User: The target is the bacterial exodeoxyribonuclease 7 small subunit: MTKTTKKKTVSKSKFNFAEAFAELEKITEEFENETVDLEAGLKKFERGLELASELKTRLKEVENKVEIIKKKFED

The starting minibinder is: SPAVMRAMVELFAFLRPLRPMARRLLRAAPGNSRAARRIRRLLGETDRLMADVEAEYRAAGGTSPTLRREARATARRIQQ

Predicted starting complex, target first:
Amino acid sequence: MTKTTKKKTVSKSKFNFAEAFAELEKITEEFENETVDLEAGLKKFERGLELASELKTRLKEVENKVEIIKKKFED
Amino acid sequence: SPAVMRAMVELFAFLRPLRPMARRLLRAAPGNSRAARRIRRLLGETDRLMADVEAEYRAAGGTSPTLRREARATARRIQQ
Repeated sequence: MTKTTKKKTVSKSKFNFAEAFAELEKITEEFENETVDLEAGLKKFERGLELASELKTRLKEVENKVEIIKKKFED
Repeated sequence: SPAVMRAMVELFAFLRPLRPMARRLLRAAPGNSRAARRIRRLLGETDRLMADVEAEYRAAGGTSPTLRREARATARRIQQ
């Protein structure tokens, strides 16, 4: 597939946890080096929080799937 | 579940530094500005999400002191 940063199979449903955590870490690191500009800092903060919220949602989905599989396996 | 506990540790490790970032932004924002109100709202959302993550970790069998210790260790491991 061409590209790039685009997801390979499906757009946003192919969420990559490792990439998401790497982006979050980069945002955090940029803040640790002092916020250069209020507006830019706000955008980065909002992006970081958006990623964290998305991660929680996706981890919840994975947790639910694991629960269903565990119940079937235990039966 | 170990997988859930590990995931919550990772998420907590990310959320922790957002709070001091929000405070730094508040210090930079003009008082009573739209920016300051927006930052306070985002800080509240961060705190709520951290509480949710802590609750999930405890529900999975963990404790708050362990979560905090593990989150610091995780941040050091993935920090450059």

Where does it sit?

Reply: Mainly its first two helices lie along a helical, largely hydrophobic target surface that includes Phe21, Phe31, Leu38, Leu42, Phe45, Leu49, Ala52 and Leu59, bordered by charged residues. All structures and binding effects here are computed, not measured.

User: What happens with Ala22 to Trp and Thr46 to Val in the binder?

Reply: The pair is predicted to weaken binding, so the start remains our reference, the best design so far. Ala22 in helix 1 rests against target Phe45, where tryptophan may not fit. The variant has no reliable pose, however, and Val46 could also contribute.

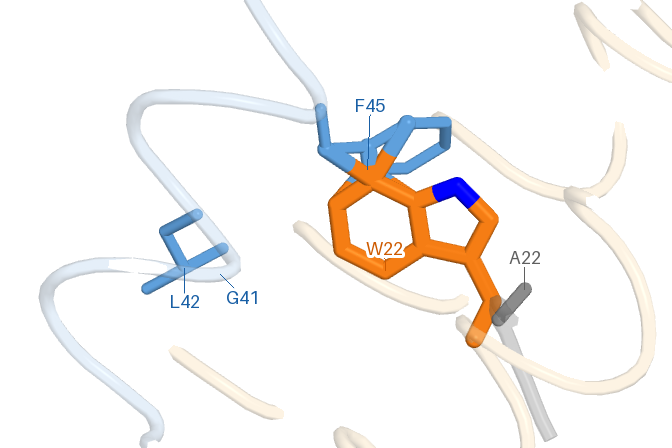
Ala22 to Trp, with the old side chain gray, the new one orange, and target Gly41, Leu42 and Phe45 blue. These views use one predicted model apiece and draw its polar contacts as dashes; the text counts only contacts that most of the models share.

User: And Gly31 to Arg with Asp47 to Glu?

Reply: Predicted affinity is about the same, and the reference stays. Neither the loop position 31 nor position 47 in helix 2 steadily touches the target, before or after.

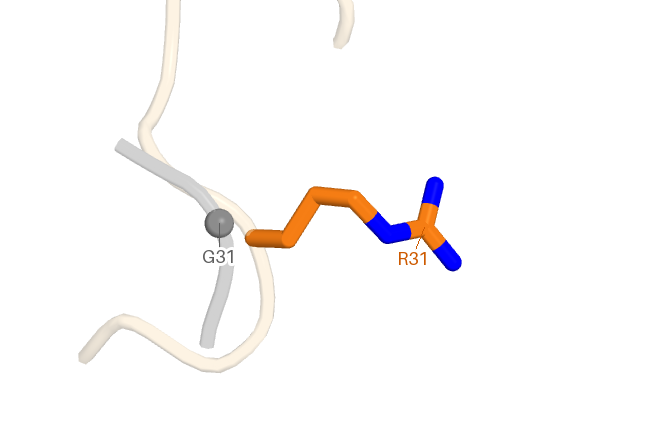
Gly31 to Arg, with no target residue close enough to draw.

User: What about Ile78 to Leu and Gln79 to Glu?

Reply: Predicted binding hardly changes, so neither is kept. In helix 3, leucine meets target Glu25 just as isoleucine does, while position 79 gives up only a glancing contact.

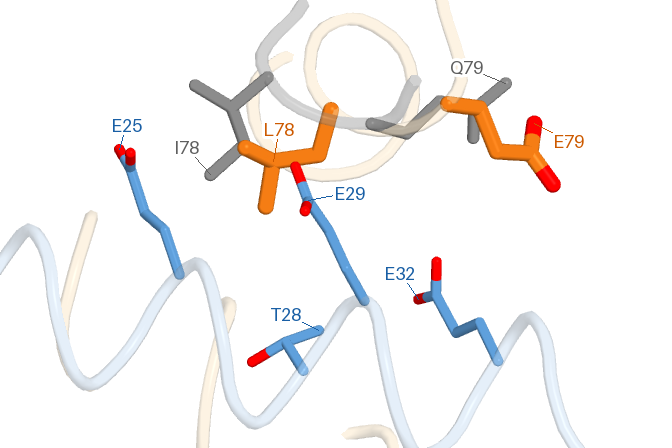
Ile78 to Leu and Gln79 to Glu near target Glu25, Thr28, Glu29 and Glu32, with the old binder laid onto the new pose.

User: Take Glu10 to Trp, Leu11 to Trp, Leu15 to Tyr and Leu42 to Ile.

Reply: Predicted affinity is lower, and the reference stands. Binder Leu11 and Leu15 both meet target Ala52, while binder Leu42 lies against target Phe45, Glu46 and Leu49. Large rings may crowd this close fit, but without a dependable pose the cause is uncertain.

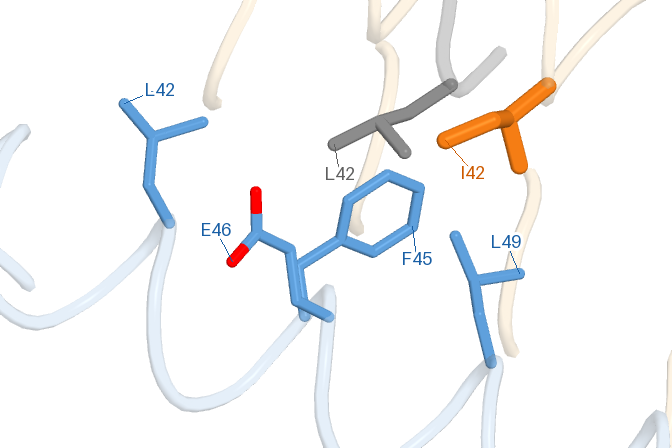
Binder Leu42 to Ile beside target Leu42, Phe45, Glu46 and Leu49.

User: How do Glu10 to Arg and Leu25 to Gln fare?

Reply: They are predicted to strengthen binding greatly, and this variant becomes the reference. Arg10 keeps the contact with target Phe21 and adds a salt bridge to target Glu25. Gln25 only grazes target Leu38, whereas leucine covers target Phe31, Leu38 and Gly41. Swapping a negative charge for a positive one near an acidic residue seems the likelier benefit, though neither replacement is tested alone.

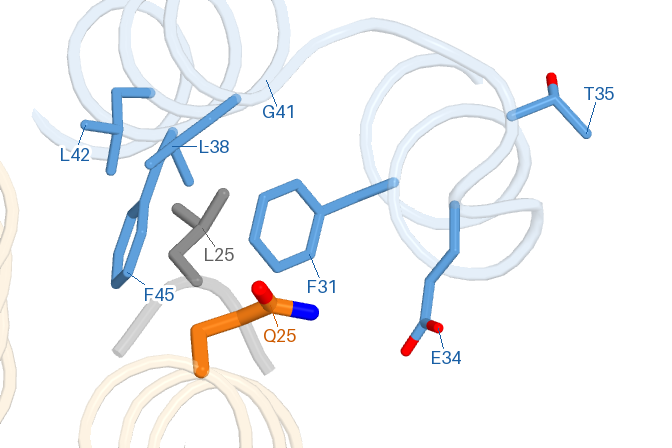
Leu25 to Gln among target Phe31, Leu38, Gly41, Leu42 and Phe45.

User: What of Arg10 to Met, Arg38 to Met, Glu45 to Asp and Val53 to Ser?

Reply: Predicted affinity is far lower, so the set is dropped. Methionines cannot make the salt bridges from Arg10 to target Glu25 or from Arg38 to target Glu39 and Glu46, and serine offers less nonpolar surface to target Lys56. Any of these might matter, since the variant cannot be placed with confidence.

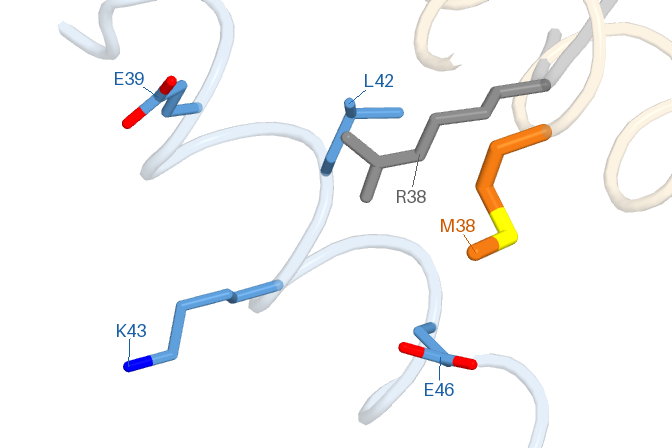
Arg38 to Met near target Glu39, Leu42, Lys43 and Glu46.

User: And Leu11 to Phe, Leu18 to Lys, Arg24 to Ala and Ile78 to Val?

Reply: These are predicted to weaken binding sharply, and none is kept. In the reference, Leu11 nestles against target Ala52, Leu55 and Lys56, Leu18 meets target Phe45, and the other two lack steady contacts. Extra bulk or a charge in this hydrophobic face could be responsible, although no trustworthy pose confirms it.

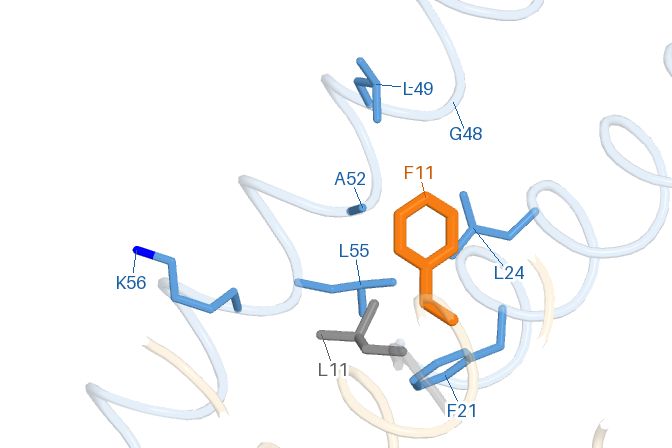
Leu11 to Phe near target Phe21, Ala52, Leu55 and Lys56, with the variant laid onto the earlier design's pose.

User: What do Pro17 to Leu and Ala22 to Gly do?

Reply: Predicted affinity is much higher, making this the new reference. Leu17 reaches target Thr28, which proline does not steadily touch, while Gly22 only brushes the target Phe45 that alanine leans on. Binder Phe14 shifts from target Gly48 and Ala52 toward Phe21 and Glu25. Removing proline may regularize helix 1, and glycine may let it settle differently, but their shares cannot be separated.

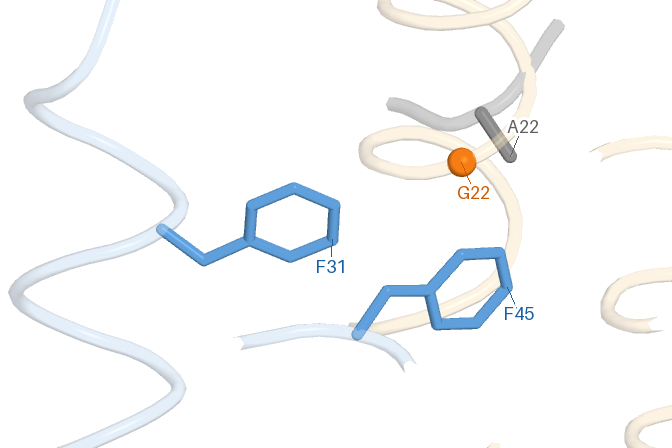
Ala22 to Gly beside target Phe31 and Phe45.

User: How about Arg38 to Tyr with Ala60 to Lys?

Reply: Predicted binding is essentially unchanged, as is the reference. Tyrosine still touches target Leu42 and trades the salt bridge to target Glu46 for a hydrogen bond and packing, perhaps an even exchange. Lys60 contacts target Glu63 as alanine does, without forming a salt bridge.

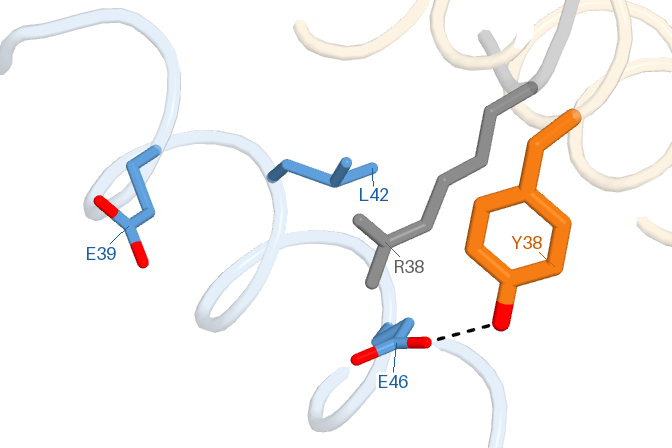
Arg38 to Tyr near target Glu39, Leu42 and Glu46.

User: Consider Gln25 to Leu, Ile39 to Ala, Ala55 to Arg and Glu56 to Asp.

Reply: Together they are predicted to strengthen binding, and all four enter the reference. Glutamine by now touches target Phe31, Leu38 and Gly41, and the restored leucine adds target Leu42 and Phase45. A nonpolar side chain plausibly suits that patch, and the smaller Ala39 may leave it room. Arg55 has no steady contact, and Asp56 loses the salt bridge to target Lys60. No single replacement is isolated.

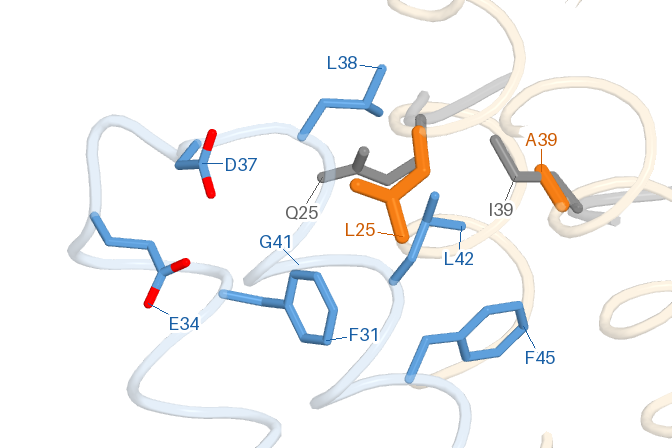
Gln25 to Leu and Ile39 to Ala by target Phe31, Leu38, Gly41, Leu42 and Phe45.

User: What follows from Val4 to Thr and Leu49 to Ile?

Reply: Predicted affinity holds level, and neither is adopted. Thr4 exchanges contact with target Leu59 for a hydrogen bond to target Glu63. Ile49 stays on target Ser53 and touches target Ala52 instead of Lys56.

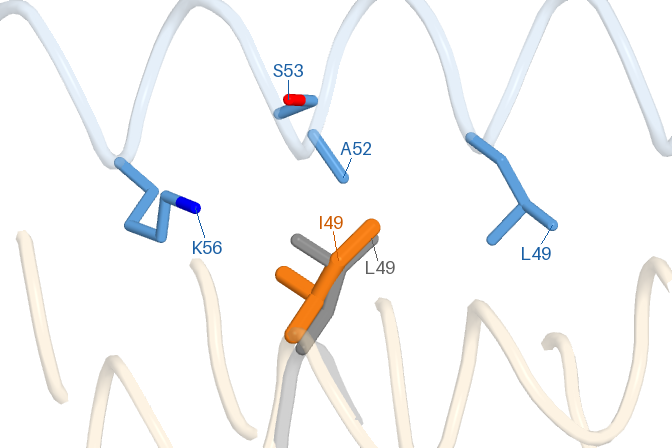
Binder Leu49 to Ile near target Leu49, Ala52, Ser53 and Lys56.

User: And Phe14 to Tyr alongside Leu49 to Ile?

Reply: The reference stays, with little difference in predicted binding. Tyrosine retains the ring's contacts with target Phe21, Leu24, Glu25 and Thr28, and its hydroxyl gains no hydrogen bond to the target. Isoleucine again appears tolerated.

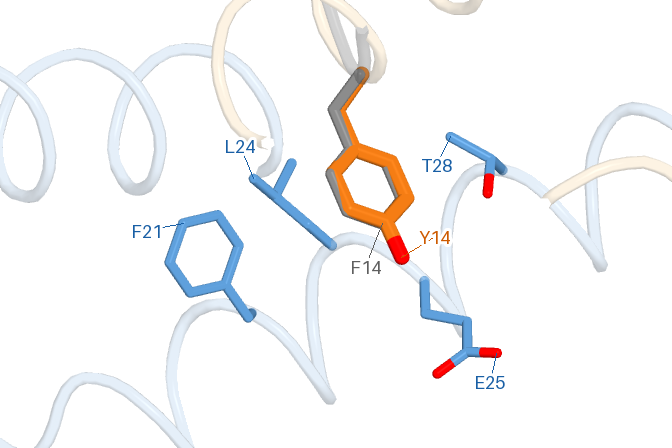
Phe14 to Tyr against target Phe21, Leu24, Glu25 and Thr28.

User: What about Arg10 to Met with Leu11 to Phe?

Reply: This pair is predicted to weaken binding greatly and is discarded. Met10 still meets target Phe21, but Phe11 loses leucine's contacts with target Phe21 and Leu55, and the binder's N-terminus loses target Leu59, Glu63 and Val66. The ring may fit poorly and displace helix 1, though removing arginine's charge could also count.

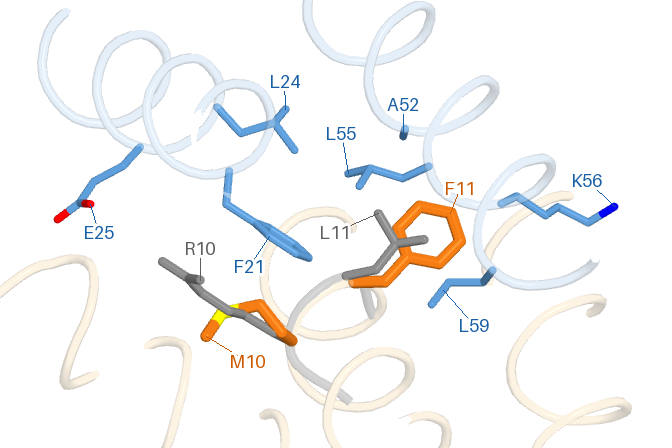
Leu11 to Phe and Arg10 to Met near target Phe21, Glu25, Ala52, Leu55 and Lys56.

User: And Leu11 to Arg with Ala39 to Gly?

Reply: Predicted affinity is far lower, so the reference holds. Arg11 keeps target Leu55 and Lys56 but loses Phe21 and Ala52, and the same N-terminal contacts disappear. A positive charge probably suits this nonpolar spot beside a lysine poorly, while glycine may loosen helix 2.

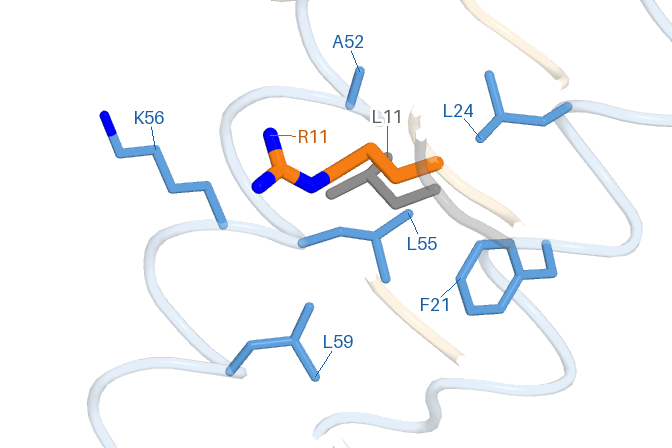
Leu11 to Arg among target Phe21, Ala52, Leu55 and Lys56.

User: How do Ala7 to Val, Met21 to Tyr, Pro30 to Leu and Ala60 to Arg compare?

Reply: They are predicted to weaken binding and are not retained. Tyr21 leaves target Thr28 and reaches Gly41 and Phe45, Val7 keeps target Phe21 and Leu59, and Leu30 has no steady partner. Although Arg60 gains a salt bridge to target Glu63, the N-terminus loses target Val62, Glu63 and Val66. Added bulk may be shifting helix 1.

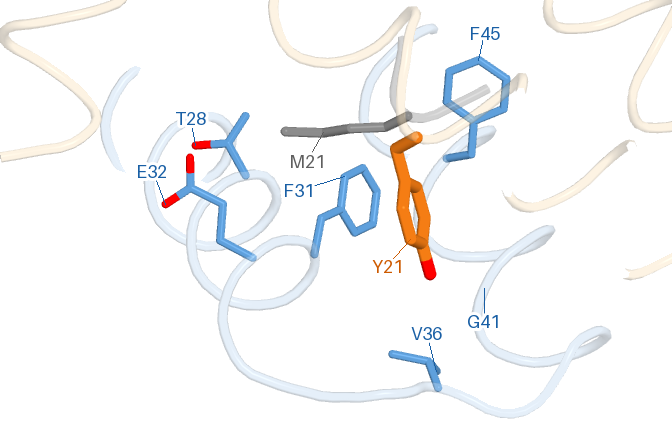
Met21 to Tyr near target Thr28, Phe31, Gly41 and Phe45.

User: What of Asp56 to Ala and Ala59 to Ile?

Reply: Predicted affinity barely moves, leaving the reference in place. Alanine touches target Lys60 as aspartate does, suggesting the charge is dispensable, and Ile59 makes no lasting contact.

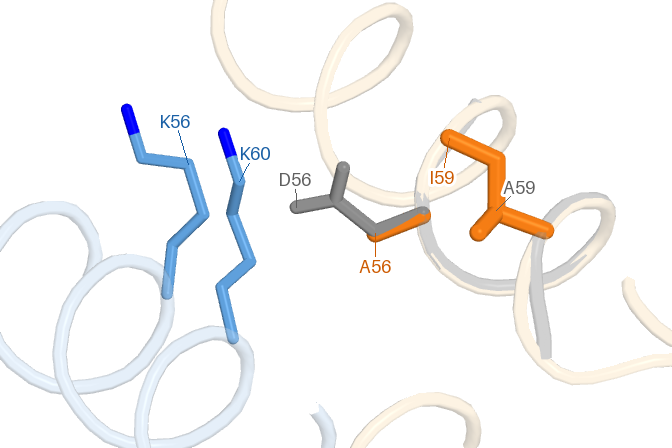
Asp56 to Ala and Ala59 to Ile near target Lys56 and Lys60.

User: Take Met21 to Ile, Leu49 to Phe, Asp56 to Arg and Ala60 to Ser.

Reply: Predicted affinity is much lower, and the variant is set aside. Ile21 keeps methionine's partners, Phe49 adds target Ala52, and Arg56 and Ser60 make a salt bridge and a hydrogen bond to target Glu63. Those contacts do not explain the drop. Losses elsewhere might: binder Ser1 leaves target Glu63 and Val66, and binder Phe14 leaves target Phe21.

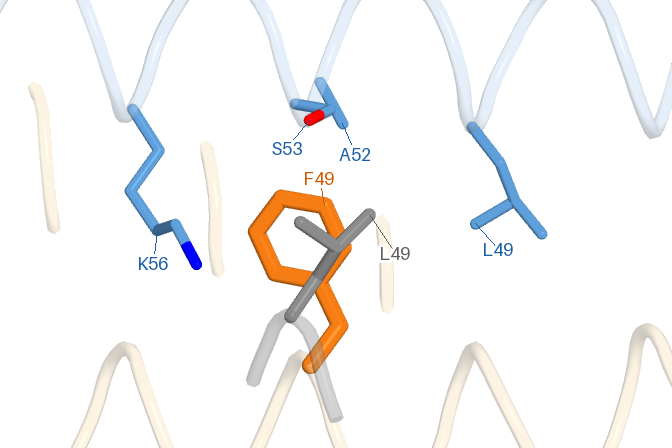
Binder Leu49 to Phe beside target Leu49, Ala52, Ser53 and Lys56.

User: What happens with Arg38 to Met and Leu42 to Tyr?

Reply: Binding is predicted to stay about the same, so neither carries forward. Met38 gives up the salt bridges to target Glu39 and Glu46. Tyr42 retains target Phe45, Glu46 and Leu49 and adds target Leu42. Either those bridges matter little or the ring compensates.

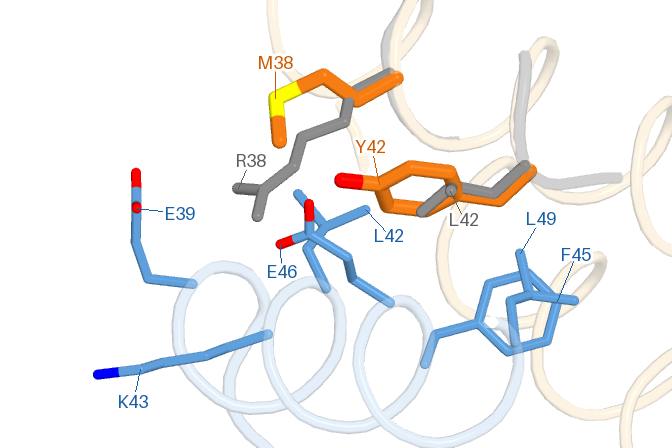
Binder Leu42 to Tyr and Arg38 to Met near target Glu39, Leu42, Phe45, Glu46 and Leu49.

User: And Leu43 to Met, Leu49 to Lys, Asp56 to Ser and Ala59 to Gly?

Reply: The combination is predicted to weaken binding, and the reference remains. Met43 keeps target Phe45, Lys49 hydrogen-bonds to target Ser53 but leaves target Lys56, and Ser56 trades target Lys60 for a hydrogen bond to that same Lys56. N-terminal contacts are lost again. Repulsion between lysines or a helix loosened by glycine could outweigh the new bonds.

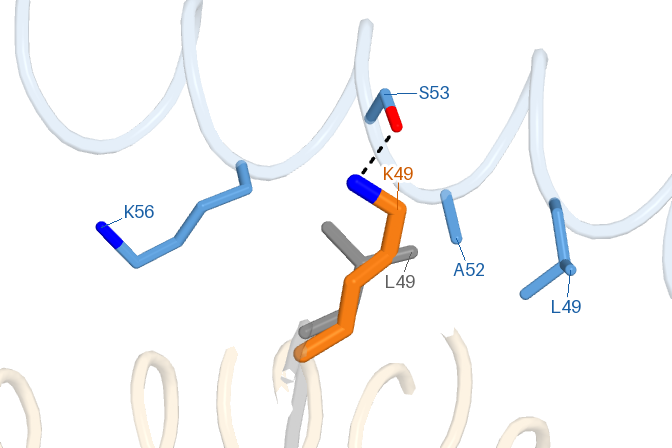
Binder Leu49 to Lys near target Leu49, Ala52, Ser53 and Lys56.

User: Which design is best overall?

Reply: The current reference, whose predicted affinity is far higher than the start's: SPAVMRAMVRLFAFLRLLRPMGRRLLRAAPGNSRAARRARRLLGETDRLMADVERDYRAAGGTSPTLRREARATARRIQQ

It carries Glu10 to Arg, Pro17 to Leu, Ala22 to Gly, Ile39 to Ala, Ala55 to Arg and Glu56 to Asp, with leucine back at position 25. Its interface is modelled with confidence.

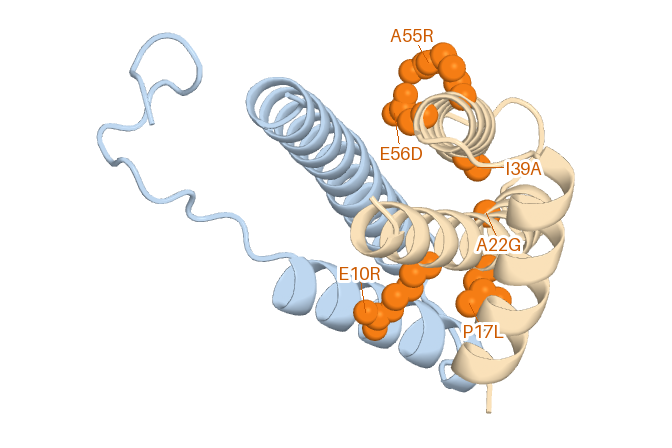
The whole final complex, with the target pale blue, the binder pale orange and side chains that differ from the start as orange spheres.

User: So what does this target want from a binder?

Reply: The predictions favor a closely fitting hydrophobic stripe on helix 1: Leu11 against target Phe21, Ala52 and Leu55, an aromatic ring at 14, Leu17 and Met21 by target Thr28, and Leu18 and Leu25 around target Phe45. Small residues at binder positions 22 and 39 accompany predicted gains, as does arginine at 10, although its salt bridge does not persist. On helix 2, leucine or tyrosine appears acceptable at 42, and leucine or isoleucine at 49, while the charges at 38 and 56 look replaceable.

The predictions disfavor variants with an aromatic or charged residue at 11, lysine at 18, tryptophan at 22, or phenylalanine or lysine at 49. They also disfavor those that pull the binder's N-terminus from target Glu63 and Val66, even when new polar bonds form elsewhere. Because every variant combines replacements, these preferences for individual positions remain inferences.